# Changes to a minibinder against a Spirochaetales SIMPL domain-containing protein

Target sequence: MKKTKNYLLAVFLITLCTTTAFAQNHPQKHMPRQQPQEPRTISVSGSGSVKLPADTAKLTFSVVTKEATALASVQNNAKKMNKVYDALKKIGISEDNISTSNYSLYQETFWKDGKDIPGQYVTSNNIIVVLDDVEKSGLVIDTAIEAGVNQMNGISFFVKDSKEALDQARKLAFQQAKEKAELYATEAGCKVGKVMSIMENSGSYPVVREMADAKMMTTSNSTMISAGQDSITATVSVVFELR

Starting binder sequence: MEEILKRFREKGVRVELIAAAFHGKILMLFFNVYDENGNQVLFRAKKYPIDDPDDPEEIARLVEKGFEKVLEKVESS

Folding the sequences together gives this model.
């Protein structure tokens, strides 16, 4: 079953949670003479996010060719790839926004009657198109199909320039961490002191929704719908001194 | 939806919704169709205006409409 593979059609940048197993205790034995006390600390995490409408689309297509010989398959693929490039340039897509990836060549085999039966040679090559005008996605798709694309691998939407939103997310994340630290300190009869360390993870994530009908999940490569927005997220782990 | 999927099978093909995405109040749907040997024989993108992107009933109706339109293309081929 393809359950785990299908989660990747939407680009998820999951902030990796570094699980620092915080060894709780500062037992100080073997101390006939006084050692300086280690600072009492609290470790908290905070997160913040800002949602922005996506202004950029990334489309990934494949040109797949199958021929009786490897040479014919490769040559036909290259011919179709060139046609697709030319067609996209004709509708105004900059060469800087068109790239290729994941070239492969292999021979199909079929298991039949206890034997491997050799099949055709398959060449696959991806074309990646980045669009600054998301509304052109339909035109690009139609143009690519007419020119020789025979597989679509995915479409994603994102925000091209998210610097201000990321800084806002960082501020929100730190505010949340500080509020948590203050809450715990008050309950413990302490006050929050100086910041001892800050560790950050940040990312940009497509905003997604679940498919409405569970039955459609069994006929789909994706269980999620992109909301056409990015969630720009920062997570911080902050260690504060307790006073 | 089962009736639509049955008609795909009667044509000897398997349909897959490979991606769905909102762009504002437009729902975009992307379909692959495969023959009995697993070869991709059709690729289609459909887009539909949607009144409420949070309404699961409207999403389901539009997704079904998308499958139906792809089926029409398969049946006319």
């Amino acid at each position: 079953m393809k359950k785990t593979k299908n989660y990747l059609l939407a680009v998820f940048l999951i902030t990796l949670c570094t699980t620092t197993a915080f060894a709780q205790n500062h037992p100080q034995k073997h101390m006939p003479r006084q050692q300086p006390q280690e600072p009492r600390t609290i470790s908290v995490s905070g997160s913040g996010s800002v949602k922005l409408p996506a202004d950029t689309a990334k489309l990934t297509f494949s040109v797949v060719t199958k021929e009786a010989t490897a040479l014919a398959s490769v040559q036909n693929n290259a011919k179709k790839m060139n046609k697709v490039y030319d067609a996209l340039k004709k509708i105004g897509i900059s060469e800087d926004n068109i790239s290729t990836s994941n070239y492969s060549l292999y021979q199909e085999t079929f298991w039949k009657d206890g034997k491997d039966i050799p099949g055709q040679y398959v060449t696959s090559n991806n074309i990646i198109v980045v669009l600054d005008d998301v509304e052109k996605s339909g035109l690009v798709i139609d143009t690519a199909i007419e020119a020789g694309v025979n597989q679509m691998n995915g479409i994603s939407f994102f925000v091209k320039d998210s610097k201000e939103a990321l800084d806002q997310a960082r501020k929100l994340a730190f505010q949340q961490a500080k509020e948590k630290a203050e809450l715990y300190a008050t309950e413990a009869g302490c006050k929050v002191g100086k910041v001892m360390s800050i560790m950050e993870n940040s990312g940009s994530y497509p905003v997604v929704r679940e498919m409405a009908d569970a039955k459609m999940m069994t006929t789909s490569n994706s269980t999620m719908i992109s909301a056409g927005q990015d969630s720009i997220t920062a997570t911080v782990s902050v260690v504060f001194e307790l006073r | 939806m089962e009736e639509i999927l049955k008609r795909f099978r009667e044509k000897g093909v398997r349909v897959e919704l490979i991606a769905a995405a909102f762009h504002g109040k437009i729902l975009m749907l992307f379909f692959n169709v495969y023959d009995e040997n697993g070869n991709q024989v059709l690729f289609r993108a459909k887009k539909y205006p949607i009144d409420d992107p949070d309404d699961p009933e409207e999403i389901a109706r539009l997704v079904e409409k998308g499958f139906e339109k792809v089926l029409e293309k398969v049946e006319s081929s």

All structures here are computer models, and the effects on binding are predicted from them rather than measured.

## His23Leu

Q: What does His23Leu do in the binder's first strand?

A: It is expected to hurt. Histidine rests against target Val134 and Glu135, while the leucine design finds no reliable binding position. The starting sequence remains the working design.

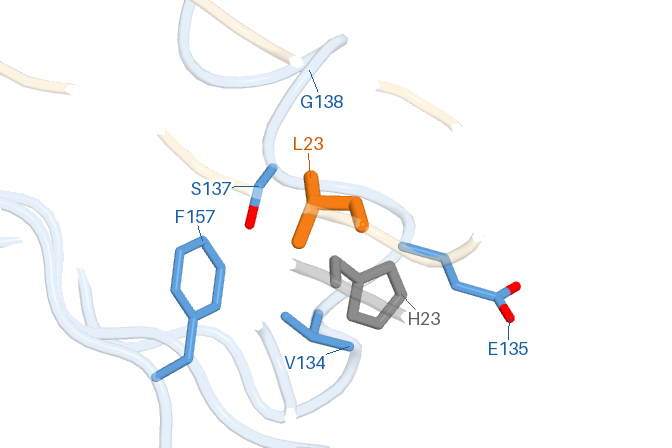
His23Leu, with the old side chain gray, the new one orange, and target Val134, Glu135 and Phe157 blue. Here and below, any dashes link polar atoms that lie close in one sampled model; the text follows the consensus of the predictions, so the two can differ.

## Lys47Tyr

Q: How does Lys47Tyr fare in the third strand?

A: This change is expected to help and enters the working design. Lysine only grazes target Glu135. Tyrosine lies against the target helix at Gly138, Ile141 and Asp142 and hydrogen-bonds to Asp142, suggesting that a ring with a polar tip suits this patch. The binder also shifts, altering contacts elsewhere.

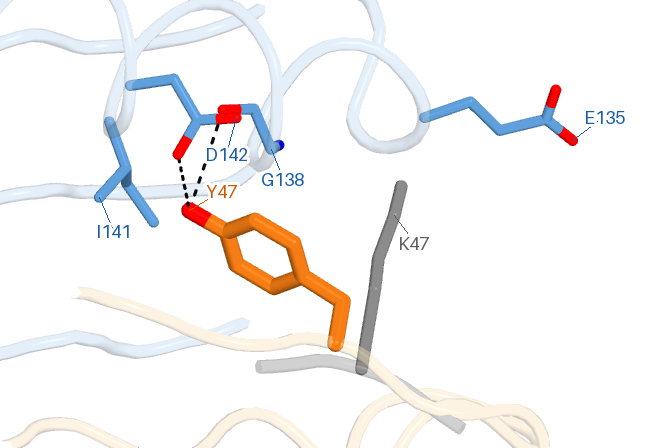
Lys47Tyr beside target Glu135, Gly138, Ile141 and Asp142.

## Phe22Ile and Phe67Tyr

Q: What if first-strand Phe22Ile accompanies second-helix Phe67Tyr?

A: Together they are expected to hurt. Isoleucine replaces glancing contacts with packing against target Ile225 and a backbone hydrogen bond to Ser226. Binder position 67 has no steady contact either way. These contacts do not explain the setback.

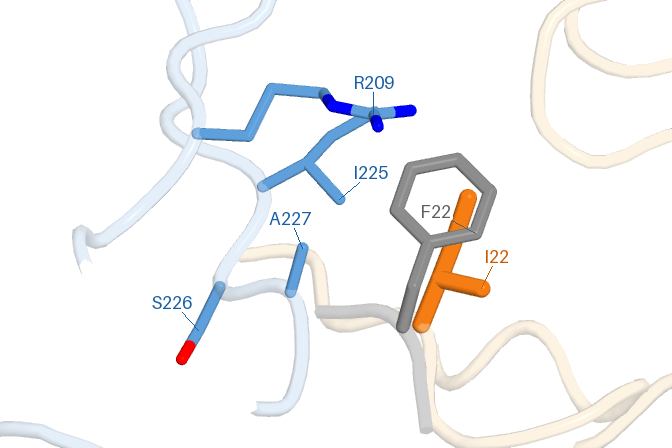
Phe22Ile near target Arg209, Ile225 and Ser226.

## Glu16Phe

Q: Does Glu16Phe, in the first strand, matter?

A: Yes, it is expected to hurt. Glutamate touches target Ser220, whereas phenylalanine finds no lasting partner, perhaps leaving its oily ring exposed. A new salt bridge between binder Arg44 and target Glu146 apparently cannot compensate.

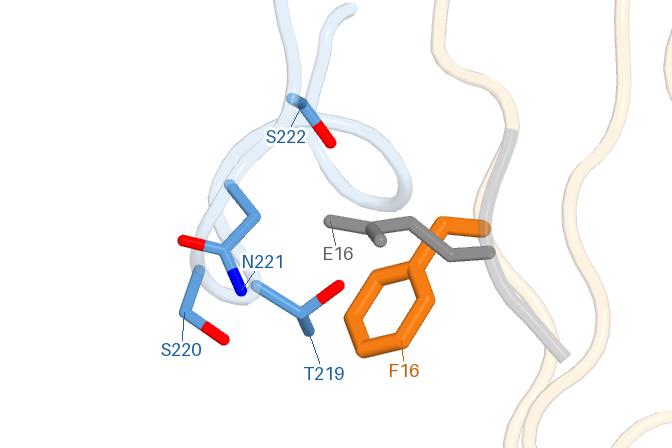
Glu16Phe beside target Ser220 and Asn221.

## Phe43Trp and Pro53Arg

Q: What follows from third-strand Phe43Trp with Pro53Arg in a loop?

A: The pair is expected to hurt badly. Binder Phe43 nestles against target Ile145 and Val149 through Met152, while binder Pro53 brushes target Arg209. The new design has no dependable placement. Tryptophan may be too bulky, but its effect is not isolated.

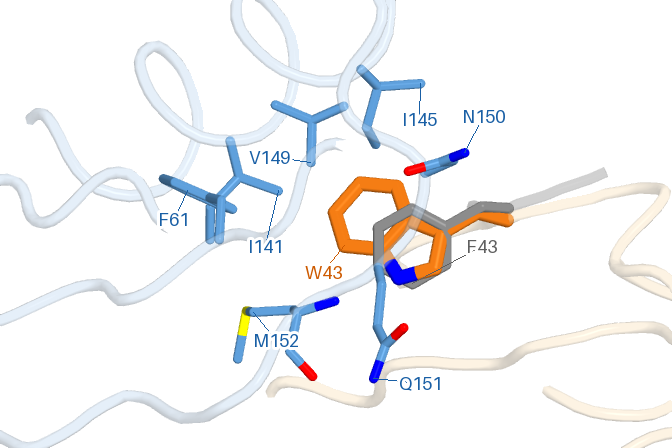
Phe43Trp among target Ile145, Val149 and Met152.

## Ala21Ser

Q: How does the first strand take Ala21Ser?

A: It is expected to hurt greatly. Alanine lightly touches target Ile155 and Ser226; with serine, the binder's position becomes uncertain. A hydroxyl may be costly to bury beside the nonpolar isoleucine.

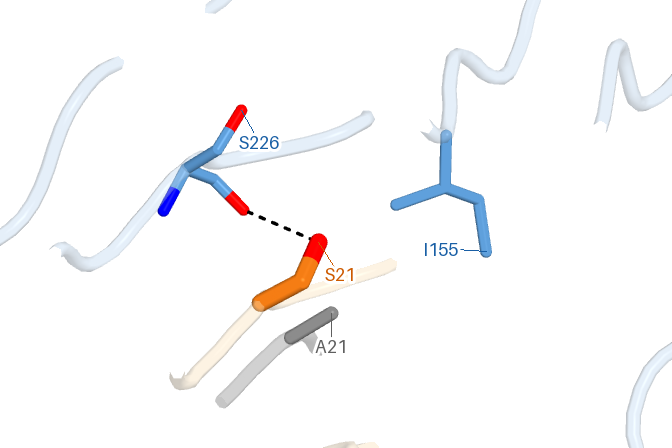
Ala21Ser near target Ile155 and Ser226.

## Ala21Pro

Q: What about Ala21Pro at the same position?

A: Proline is expected to hurt too, though less than serine. It presses against target Ser226 and Ala227, but the binder shifts and loses contacts with target Val134, Val149 and Phe157. Proline's constrained backbone may distort the strand.

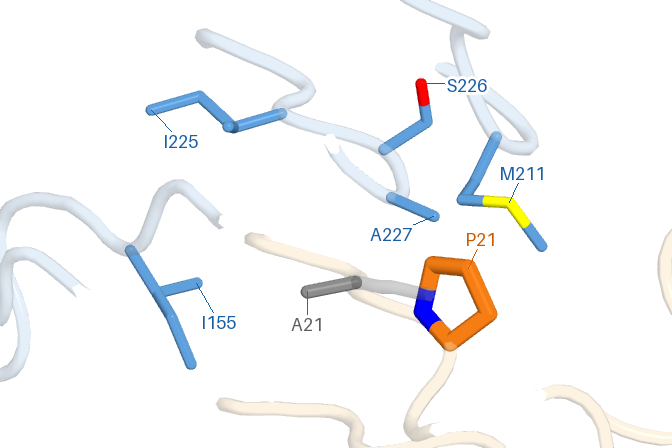
Ala21Pro beside target Ile155, Ser226 and Ala227.

## Pro56Lys

Q: What does Pro56Lys do in the second helix?

A: Little difference is expected, and it is not kept. Lysine makes fuller contact with target Asp213 than proline does, but bringing these opposite charges together yields no predicted advantage.

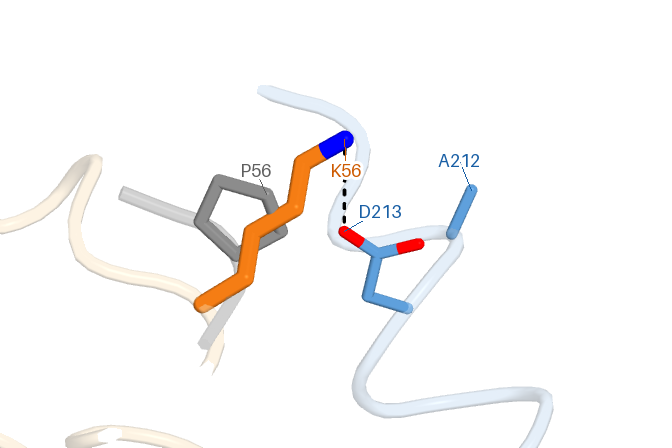
Pro56Lys near target Ala212 and Asp213.

## Pro56Trp and Phe67Asn

Q: How do Pro56Trp and Phe67Asn fare in that helix?

A: They are expected to hurt severely. Proline only skims target Asp213 and phenylalanine has no steady target contact, yet the new design cannot be placed reliably. Disturbed packing within the binder is possible, though neither change can be singled out.

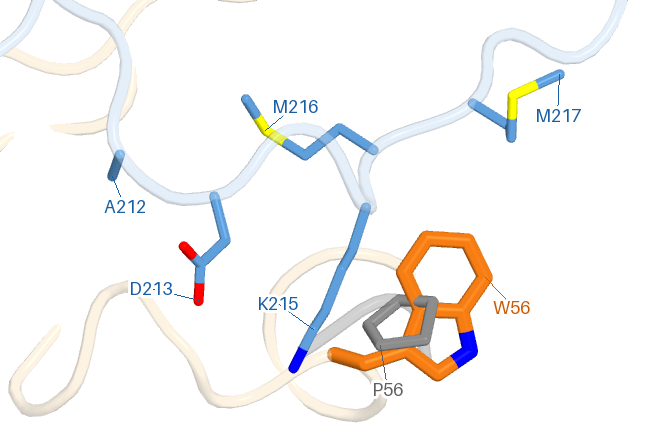
Pro56Trp near target Asp213, Lys215 and Met216.

## Ala20Asp

Q: What happens with Ala20Asp in the first strand?

A: Aspartate is expected to hurt substantially. Alanine sits lightly against target Thr223 through Ser226, and replacing it leaves no convincing complex. A charge probably fits poorly beside nonpolar target Met224 and Ile225.

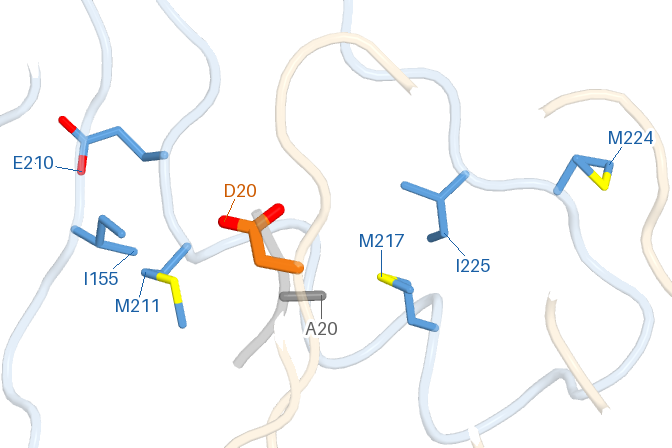
Ala20Asp among target Ile155, Met224 and Ile225.

## Phe43His

Q: How does Phe43His affect the third strand's interface?

A: This change is expected to hurt badly. Phenylalanine covers a patch including target Ile145, Val149 and Met152, while histidine gives no trustworthy placement. Its smaller, more polar ring probably matches this greasy surface poorly.

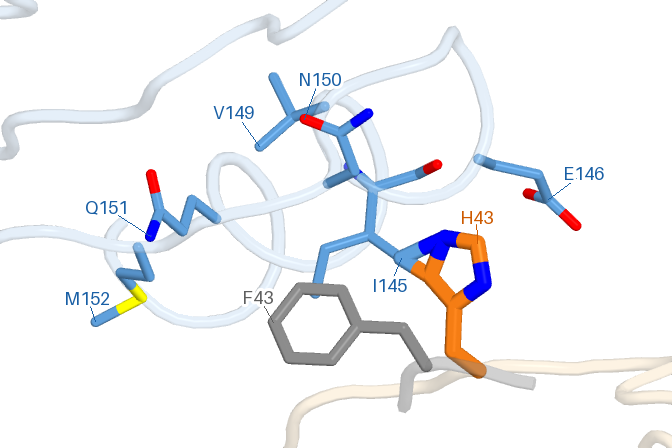
Phe43His among target Ile145, Val149 and Met152.

## Glu64Asp

Q: Does Glu64Asp, in the second helix, matter?

A: It is expected to be about neutral and is left out. The side chain shortens but keeps its charge, and neither version steadily touches the target.

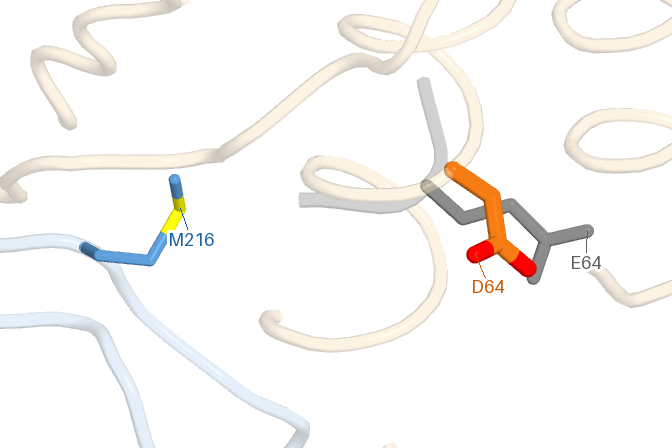
Glu64Asp with target Met216.

## Ala19Met

Q: What happens with Ala19Met in the first strand?

A: Methionine is expected to help, and the working design adopts it. Alanine scarcely reaches target Thr223, whereas methionine lies along the target strand at Met152, Asn153, Gly154 and Ile155. Its long, flexible, nonpolar chain plausibly fills space that alanine leaves empty.

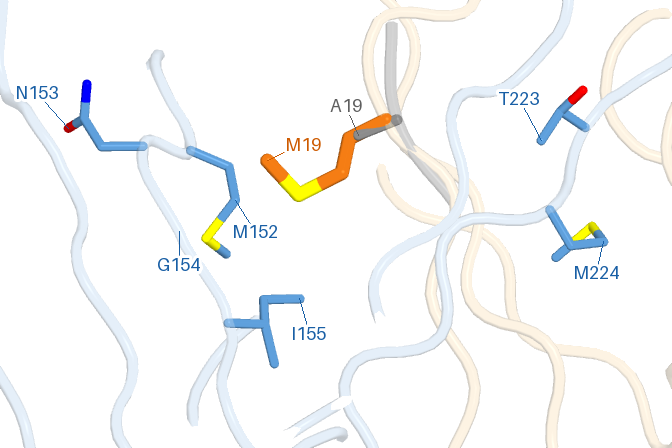
Ala19Met beside target Met152 through Ile155, Thr223 and Met224.

## Ala60Glu

Q: How does Ala60Glu fare in the second helix?

A: It is expected to help and is carried forward. Neither residue holds a steady target contact, so the contacts offer no explanation.

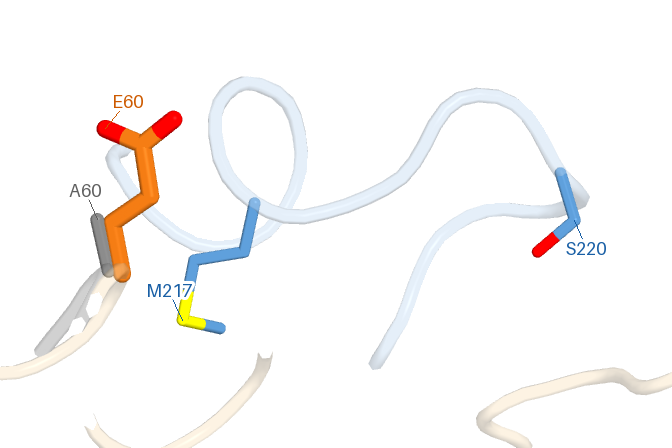
Ala60Glu with target Met217 and Ser220.

## Phe30Gln

Q: What does Phe30Gln do in the second strand?

A: Glutamine is expected to hurt greatly. Phenylalanine leans on target Ile141 and Met152, and without it no reliable arrangement emerges. A polar amide is probably a poor substitute against these hydrophobic side chains.

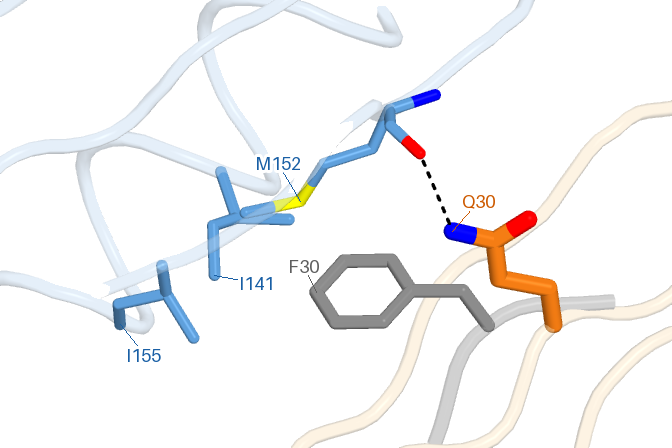
Phe30Gln among target Ile141, Met152 and Ile155.

## His23Leu and Phe67Glu

Q: What if first-strand His23Leu accompanies second-helix Phe67Glu?

A: The pair is expected to help, and both join the working design. Leucine keeps histidine's contacts with nonpolar target Val134 and Phe157 but gives up packing and a hydrogen bond at target Ala54. Binder position 67 still has no steady contact. Elsewhere, binder Ile18 and Met19 engage target Met224, while packing against target Ile225 is lost.

His23Leu alone is expected to hurt the starting design, so the difference could reflect Phe67Glu, the intervening changes, or both.

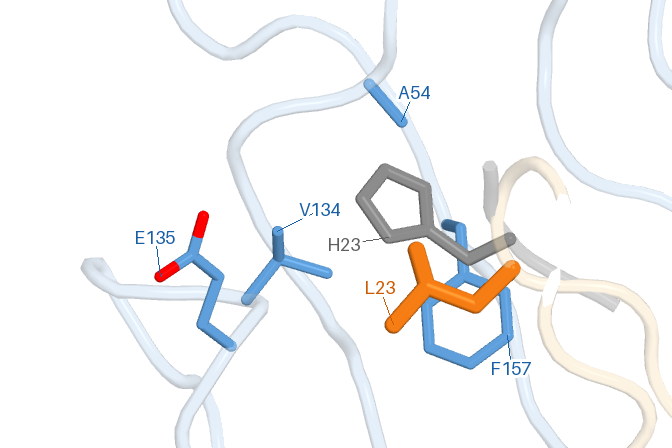
His23Leu near target Ala54, Val134 and Phe157.

## Ala45Arg and Ile59Val

Q: What follows from third-strand Ala45Arg with second-helix Ile59Val?

A: These changes are expected to hurt. Where alanine only grazes the target helix, arginine forms a salt bridge with its Asp142 and rests on Ile145. Valine loses a faint contact with target Met216. The binder shifts, gaining packing on target Ile225, but binder Met28 and Tyr47 lose theirs on target Phe157 and Asp142, respectively. Those losses may outweigh the salt bridge.

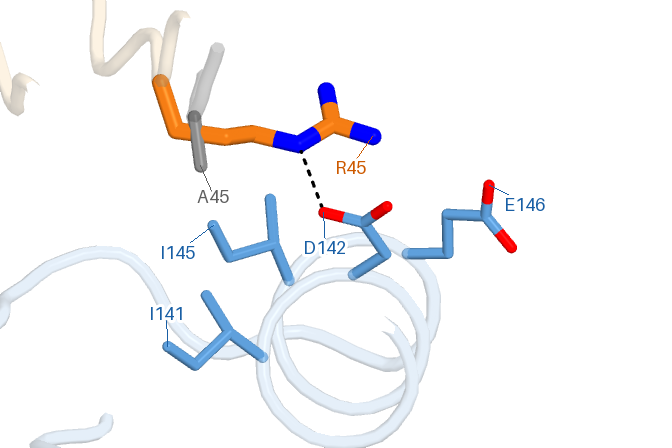
Ala45Arg beside target Ile141, Asp142 and Ile145.

## What this target wants

The best design carries Ala19Met, His23Leu, Lys47Tyr, Ala60Glu and Phe67Glu. Its interface is confidently modelled, and its predicted binding is far better than the starting design's.

Final sequence: MEEILKRFREKGVRVELIMAAFLGKILMLFFNVYDENGNQVLFRAKYYPIDDPDDPEEIERLVEKGEEKVLEKVESS

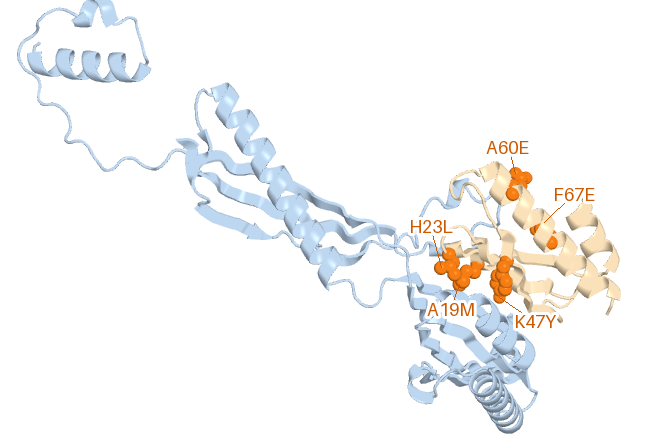
The final complex, with the target pale blue, the binder pale orange and the changed side chains as orange spheres.

The predictions favor a first strand whose Ile18, Ala20 and Phe22 form backbone hydrogen bonds with target Met224, Ser226 and Gly228. Small, nonpolar alanine is preferred over the alternatives tried at binder positions 20 and 21.

Around that strand, they favor hydrophobic coverage: methionine at binder position 19 along target Met152 through Ile155, and phenylalanines at binder positions 30 and 43 over target Ile141, Ile145 and Met152. Binder Tyr47 adds a ring that can hydrogen-bond to target Asp142. Binder Leu23 meets target Val134 and Phe157, though its value depends on context, and binder Glu60 and Glu67 have no evident interface role.

The predictions argue against aspartate at binder position 20, serine or proline at 21, phenylalanine at 16, and polar replacements at 30 or 43. They also suggest judging any new contact by what the rest of the interface gives up for it.